# Shaping a minibinder against a clostridial flavin reductase

The target is a flavin reductase from Clostridium sp. AM58-1XD, possibly a single domain of the full protein. The binder is a helical miniprotein of 90 residues.

Target sequence: MSYGVYIVTTMDGDRPVGCTANSVAQVTADPCYITASIHHDNFTNECIQKAGKFAFSILKEDSKPILIGKFGFRSSRDTDKFEGTEYELADGMPVLKDTKGYVVCEVINTMETETHTIFLGKAVEGEVYDSETPAMTYEYYHRVIKGKSPKTAPVSYRE

Starting binder: MYSKEELSKMSIPELVKVAEEMVENGVDDFKYIERVANAAYDQAEKEKGEEIPDAVFRYYPVEAFMAFYGNPELKKRKVLAFLEEAKKRQ

Predicted complex (target, then binder):
């Protein structure tokens, strides 16, 4: 099974926040409904609940790989993940530019699990930045990006 | 446990000690572990820009970034490994 790689974003007041996610799916076509499943420990979860709105940006095969870790390793709780990253506001939500594009969603309902909130969002805006480059997938990342250092491989990760 | 302000003033070798302490003491406070991770990234970026994070993150399986949540042991070990690589490259 190959999942896409997304950056799910929202606002904490006037501060942009976001996280790396794989659990974004379109569940209906017209109206276009999207689910995003976000862990309770992820700061982005509580921010989406407060904002009632989120966006997701769709990574592409040649998106800078560091974006995955900039939004996946760090927490927006205590730092500005967006510093040094090209983004804009779309309908008040931050969206990343080095991507295939984005969708902005208004939260219409939620489902709670023991570990995650599943947000049901209605797509209200979206744009395609790059229609030609394939979307990033777990398969592409593992086959092409993982283990391919831009210089030398870190010794601590060979173990 | 250190505050964000205290961690932001620490060098890479000092942050390595903090991460070692988290592992040795079995820290499971995920918010604190995240705070240390943020400080580790920020200090490495101050010293060498994106060189360390860009190299290190390519060796994680992509699903690890979602697997951190609810798994403080995995997160602690990846934070320490990040810092050890940063220290090596000083």

The site includes the target's helical stretch from Pro65 to Phe73, the loop that follows it, a patch around Asn22 and Asp41, and the region from Tyr138 onward. Every structure and every effect on binding described here is a model's prediction, and none has been measured.

Each mutant is built from the parent sequence, meaning the best design so far, and compared with it. Edits always refer to binder residues.

## The loop after Phe73 and the binder's periphery

Problem: In the binder, Asn38 hydrogen-bonds to the backbone of target Ser75 and rests against Thr79, Lys75 bonds to the backbone of Phe73, and Glu85 lies against Pro154. Which is predicted to bind more strongly, Asn38Tyr/Lys75Arg/Glu85Tyr or the parent sequence?

Solution: The parent, by a wide margin. The model cannot place the mutant reliably. A bulky tyrosine may fit poorly where asparagine meets the target's loop, but no single edit can be blamed.

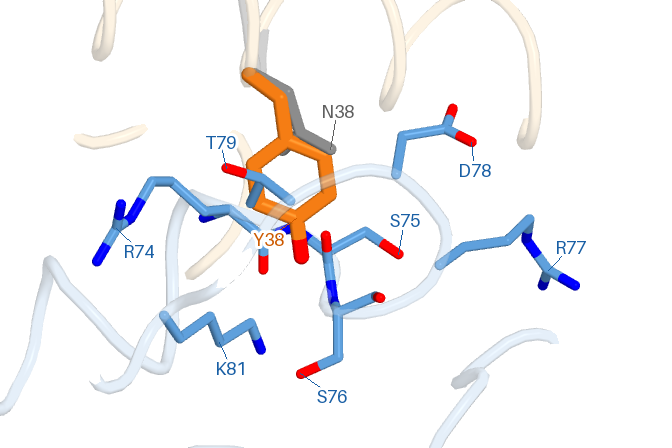
Asn38Tyr overlaid on the parent's pose near target Ser75, Asp78 and Thr79, with the old side chain gray, the new one orange and target residues blue. Here and below, any dashes link polar atoms that lie close in one sampled model; the text counts only contacts that most of the models share.

Problem: Glu51Asp shortens an acidic side chain in binder helix 4 that has no lasting contact with the target. Does this mutant retain less predicted affinity than the parent sequence?

Solution: No, it is predicted to hold more, and it becomes the parent. Asp51 makes no steady contact either, but its neighbors shift. Binder Asp54 and Phe57 now meet target Ile66, and Arg58 meets Ile145, while Pro53 leaves Ile66 and Tyr59 leaves Ala153 and Pro154. The benefit seems indirect, perhaps a reseating of helix 4.

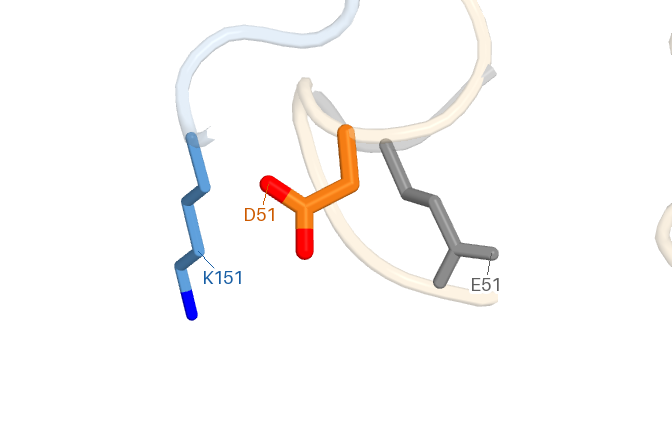
Glu51Asp, with target Lys151.

Problem: Binder Glu34 bonds to target Ser75 and forms a salt bridge with Arg77. Val62 nestles among Ile68, Tyr138, Tyr141 and His142, and Glu63 touches Tyr138 and hydrogen-bonds to His142. Does Glu34Gln/Val62Thr/Glu63Met make a better binder in the model?

Solution: No, a far worse one, with no dependable bound structure. The edits remove a charge partner for Arg77, put a hydroxyl into a largely nonpolar pocket and take away the carboxylate facing His142. Any of these could be costly.

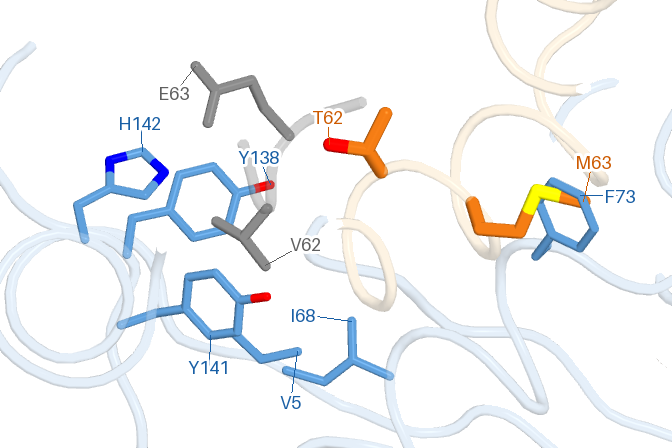
Val62Thr/Glu63Met overlaid on the parent's pose, with target Ile68, Tyr138, Tyr141 and His142.

Problem: Binder Lys4, in helix 1, hydrogen-bonds to the backbone of target Asp78. Between Lys4Asp and the parent sequence, which should bind more strongly in the model?

Solution: The parent is far ahead, and the mutant's position on the target is uncertain. Aspartate cannot donate lysine's hydrogen bond, and it would bring a negative charge toward Asp78. Either effect could explain why one peripheral edit matters so much.

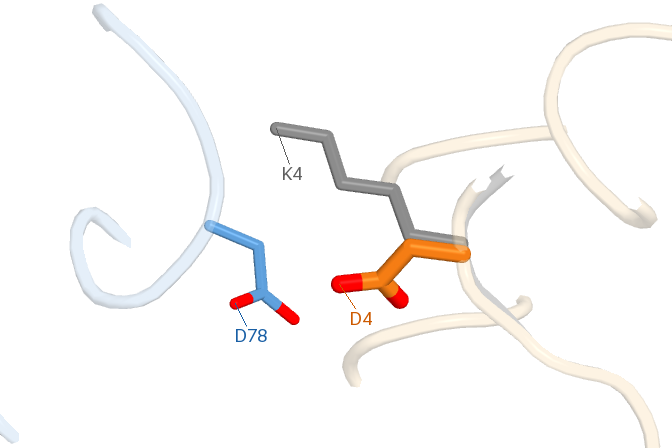
Lys4Asp overlaid on the parent's pose, with target Asp78.

## Around Phe73 and Lys146

Problem: Binder Pro13 has no regular target contact, Pro61 sits against target Lys146, and Phe82 lies on Phe73. Is Pro13Glu/Pro61Gly/Phe82Leu expected to retain less affinity than the parent sequence?

Solution: Yes, much less is predicted. Glu13 stays clear of the target, Gly61 only grazes Tyr141 and His142, and Leu82 still reaches Phe73. Binder Asp42 gains a salt bridge to Arg74, but Glu50 loses Ile66 and Lys70, and Phe57 loses Ile66. Removing prolines may loosen the binder, though the edits are not tested separately.

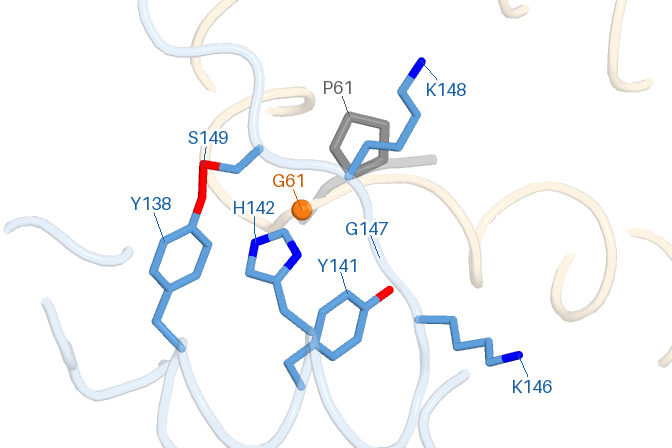
Pro61Gly, with target Tyr141, His142 and Lys146.

Problem: Binder Phe57 covers target Ile66, Gly69 and Phe73. Glu63 meets Tyr138 and bonds to His142, and Phe82 touches Phe73. Is Phe57Tyr/Glu63Arg/Phe82Leu predicted to improve the binder?

Solution: No, it fares far worse, and no trustworthy complex emerges. Tyrosine would add a hydroxyl over a nonpolar surface, and arginine reverses the charge beside His142. Both are plausible liabilities, but their effects cannot be separated from that of Phe82Leu.

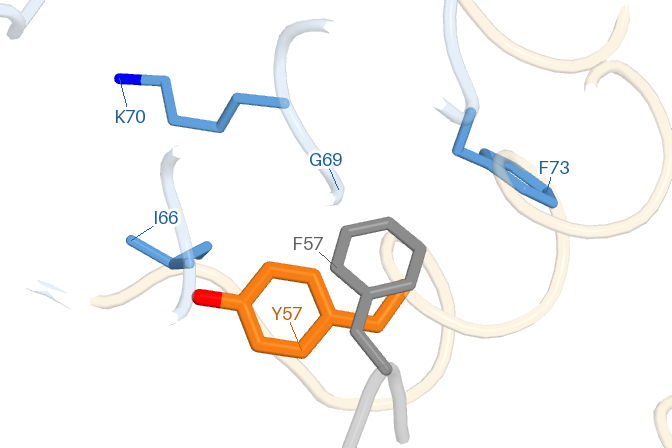
Phe57Tyr overlaid on the parent's pose, with target Ile66, Gly69, Lys70 and Phe73.

Problem: Ala81Leu enlarges a residue in binder helix 6 that has no steady target contact in the parent sequence. Which of the two has the stronger predicted binding?

Solution: The parent, by far. The mutant finds no convincing placement, and the contacts do not explain why. The larger side chain might disturb how helix 6 sits.

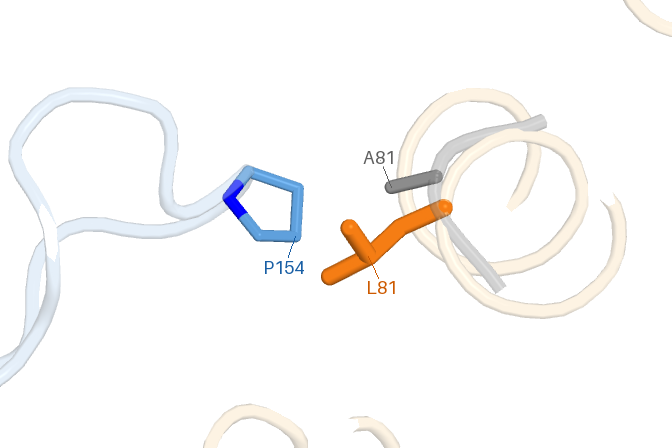
Ala81Leu, with target Pro154.

Problem: Binder Asn38 engages target Ser75 and Thr79, Pro61 touches Lys146, and the backbone of Gly70 hydrogen-bonds to Asp41. Does Asn38Thr/Pro61Ser/Gly70Lys keep less computed affinity than the parent sequence?

Solution: Yes, far less is predicted, and its docking is unreliable. Threonine may be too short to reproduce asparagine's bond, and lysine may not accept the loop shape that glycine allows. Pro61Ser could also contribute.

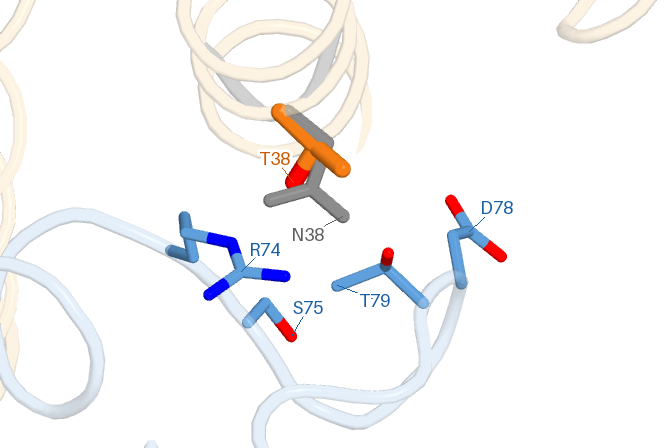
Asn38Thr overlaid on the parent's pose, with target Ser75, Asp78 and Thr79.

## Binder helix 4 and the loop that follows

Problem: Binder Phe57 lies across target Ile66, Gly69 and Phe73, Tyr59 touches Gly147, and Pro61 touches Lys146. Does Phe57Leu/Tyr59Glu/Pro61Asp give a better predicted binder?

Solution: Yes, and the parent takes on all three edits. Asp61 forms a salt bridge with Lys146, while Glu59 only brushes Lys146 and Gly147. Leu57 keeps Gly69 and Phe73 but gives up Ile66, which binder Tyr41 now reaches, and binder Asp42 pairs with Arg74. Negative charge beside Lys146 is an appealing explanation, although this mutant alone cannot establish it.

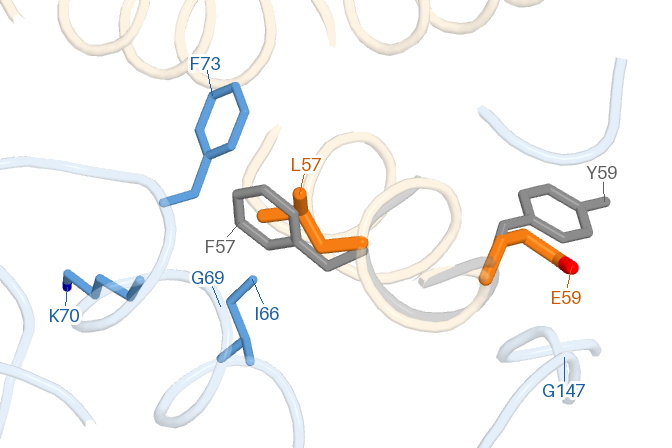
Phe57Leu/Tyr59Glu, with target Ile66, Gly69, Phe73 and Gly147.

Problem: Binder Arg58 leans on target Pro65, makes a backbone-to-backbone hydrogen bond with Gly147 and bonds to the backbone of Lys148. Does the model favor Arg58Ser or the parent sequence for binding strength?

Solution: It strongly favors the parent. Ser58 makes only a glancing contact with Lys146, and even the backbone bond to Gly147 disappears. Arginine's long side chain probably ties this part of the binder to both Pro65 and the target's loop, which serine is too short to do.

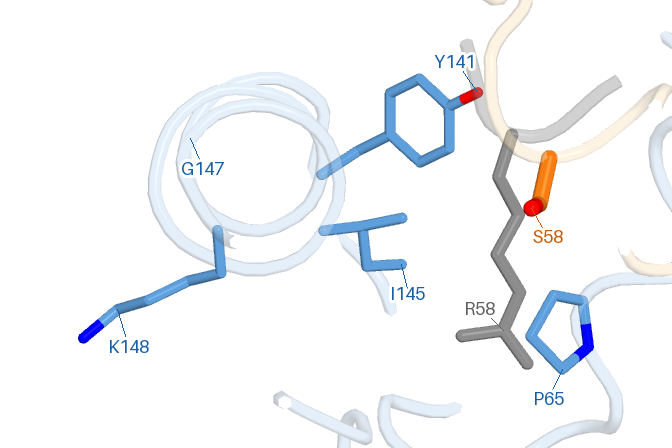
Arg58Ser, with target Pro65, Gly147 and Lys148.

Problem: Binder Asp61 forms a salt bridge with target Lys146. Is Asp61Gln predicted to retain less affinity than the parent sequence?

Solution: Yes, the predicted loss is large, and the bound arrangement becomes uncertain. Glutamine is longer and neutral, so it cannot keep the salt bridge. Proline serves here in earlier parents without a charge, so loop shape may matter too: both proline and aspartate suit the position just before a helix.

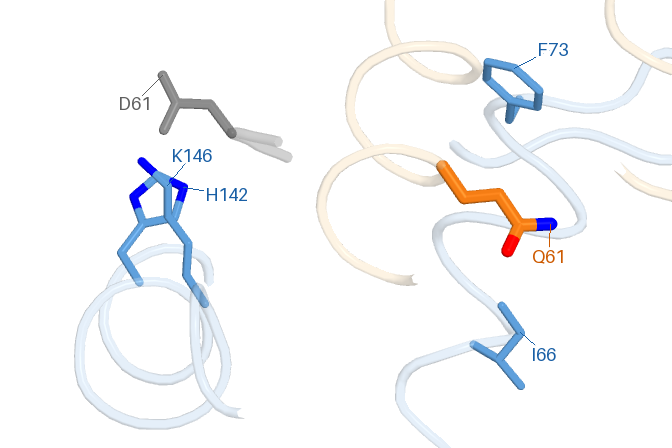
Asp61Gln overlaid on the parent's pose, with target His142 and Lys146.

Problem: In the current parent sequence, Asp51 touches target Pro150, Arg58 engages Pro65, Gly147 and Lys148, and Val62 sits among Val5, Tyr138 and Tyr141. Does Asp51Leu/Arg58Met/Val62Tyr improve predicted binding?

Solution: No, it is predicted to be much worse, and the model settles on no reliable complex. Tyrosine may overfill the space that valine occupies, and methionine lacks arginine's hydrogen-bonding tip. The share due to each edit is unknown.

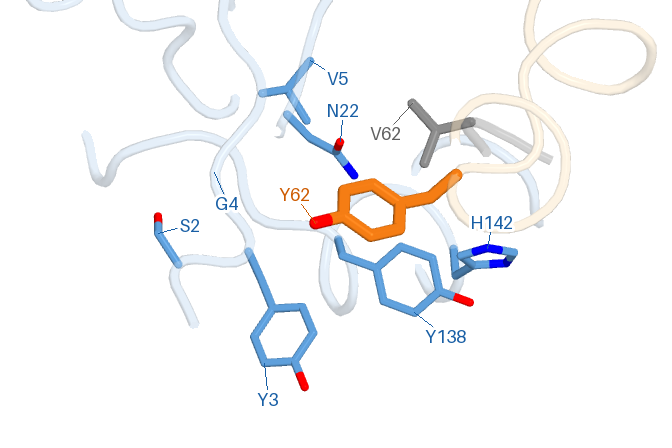
Val62Tyr, with target Val5, Asn22, Tyr138 and His142.

## Binder helices 4 to 6 across the center of the site

Problem: Binder Leu57 touches target Gly69 and Phe73, Tyr60 lies against Phe73, and Ala64 has no lasting target contact. Which is modelled as the stronger binder, Leu57Phe/Tyr60Phe/Ala64Asp or the parent sequence?

Solution: The mutant appears stronger and becomes the parent. The restored Phe57 regains Ile66, Phe60 keeps Phe73, and both make backbone hydrogen bonds to Tyr141. Asp64 has no steady partner. Nearby, binder Val62 picks up Ile68, Met66 picks up Tyr138 and Phe68 picks up Gly72, although the Asp42 salt bridge and Arg58's bond to Lys148 are among the losses. Fuller nonpolar packing probably helps, but the credit belongs to the three edits together.

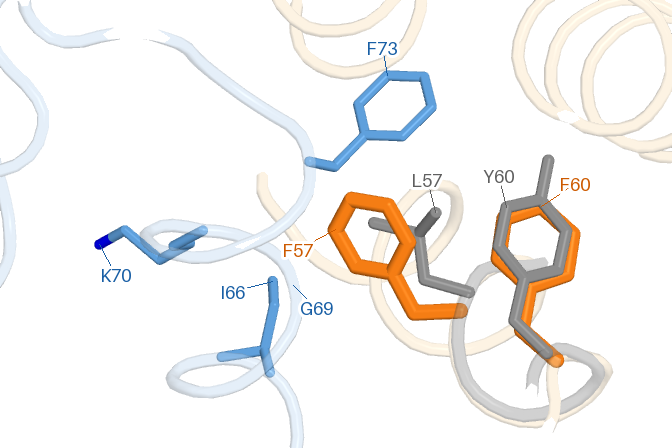
Leu57Phe/Tyr60Phe, with target Ile66, Gly69, Lys70 and Phe73.

Problem: Binder Glu59 skims target Lys146 and Gly147. Met66 fills a pocket formed by Val5, Thr20, Ala21, Asn22 and Tyr138, and Arg89 has no steady contact. Does Glu59Phe/Met66Lys/Arg89Leu retain less predicted affinity than the parent sequence?

Solution: Yes, it is expected to retain less. Phe59 settles against Gly147 and Tyr157, and Leu89 grazes Pro154. Lys66 hydrogen-bonds to Asn22 but loses methionine's packing, while binder Val62 leaves Ile68 and Phe68 leaves Gly72. A charge in the methionine pocket is the likeliest cost, though it is not tested alone.

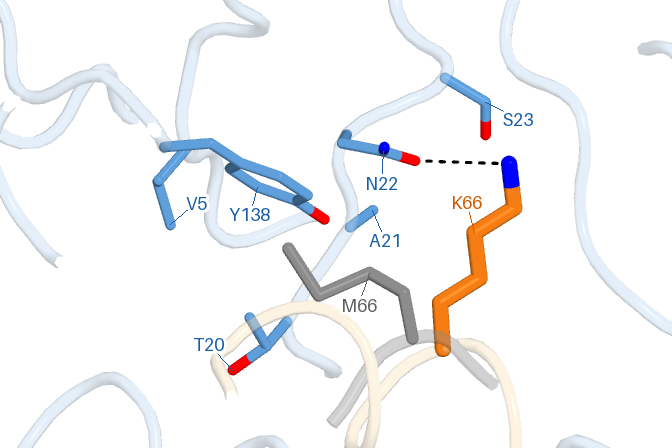
Met66Lys, with target Val5, Thr20, Ala21, Asn22 and Tyr138.

Problem: Binder Phe57 spans target Ile66, Gly69 and Phe73, with a backbone bond to Tyr141. Lys75 bonds to the backbone of Phe73, and Glu85 has no regular contact. Does Phe57Ile/Lys75Gln/Glu85Tyr make a better binder in the model?

Solution: No, a far worse one. Ile57 keeps Gly69 and the backbone bond but loses Ile66 and Phe73, and neither Gln75 nor Tyr85 engages the target steadily. New polar contacts from binder Asp42, Arg58 and Val62 do not compensate. Loosening the hold on Phe73 at both positions 57 and 75 may explain the drop.

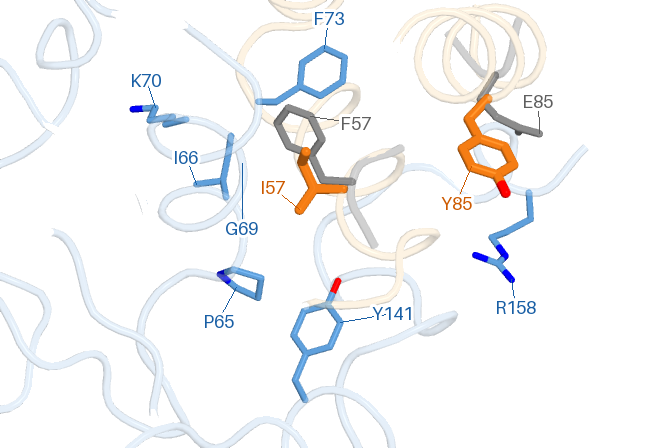
Phe57Ile/Glu85Tyr, with target Ile66, Gly69, Phe73 and Arg158.

## The design and its site

The best design carries Glu51Asp/Tyr59Glu/Tyr60Phe/Pro61Asp/Ala64Asp, with position 57 back at phenylalanine. It is predicted to bind far better than the starting binder, and the model is confident of its interface.

Best design: MYSKEELSKMSIPELVKVAEEMVENGVDDFKYIERVANAAYDQAEKEKGEDIPDAVFREFDVEDFMAFYGNPELKKRKVLAFLEEAKKRQ

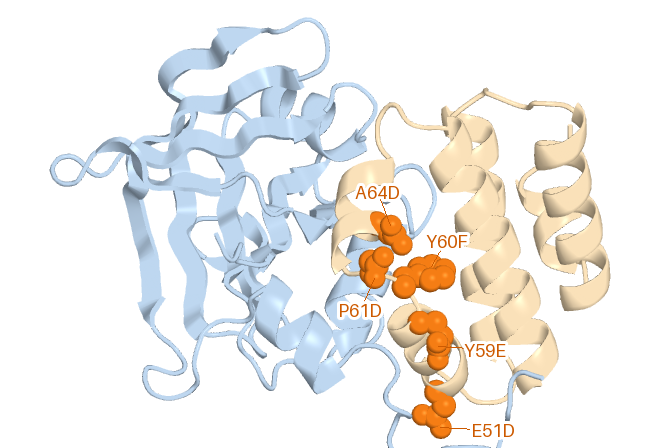
The whole final complex, with the target pale blue, the binder pale orange and side chains that differ from the start as orange spheres.

The predictions favor a nonpolar, largely aromatic cover over target Phe73 and its helix, supplied by binder Tyr41, Phe57, Phe60, Phe65, Phe68 and Phe82. Leucine is also tolerated at 57. Beside this cover, they favor a compact Val62 near Tyr138 and Tyr141, and a flexible, uncharged Met66 in the pocket by Val5 and Asn22.

Around the rim, single edits support a long, basic Arg58 by Pro65 and Gly147, an acidic Asp61 facing Lys146, and Lys4 near Asp78. They also favor aspartate over glutamate at 51 and alanine over leucine at 81, for less evident reasons. Evidence from combined edits suggests keeping binder Glu34 opposite Arg77, Asn38 by Ser75, Glu63 by His142, Gly70 by Asp41 and Lys75 at the backbone of Phe73.

The predictions argue against an acid at 4, a short side chain at 58 and glutamine at 61. More tentatively, they disfavor bulk or polarity at 62, a charge at 66 and any trade that gives up contact with Phe73.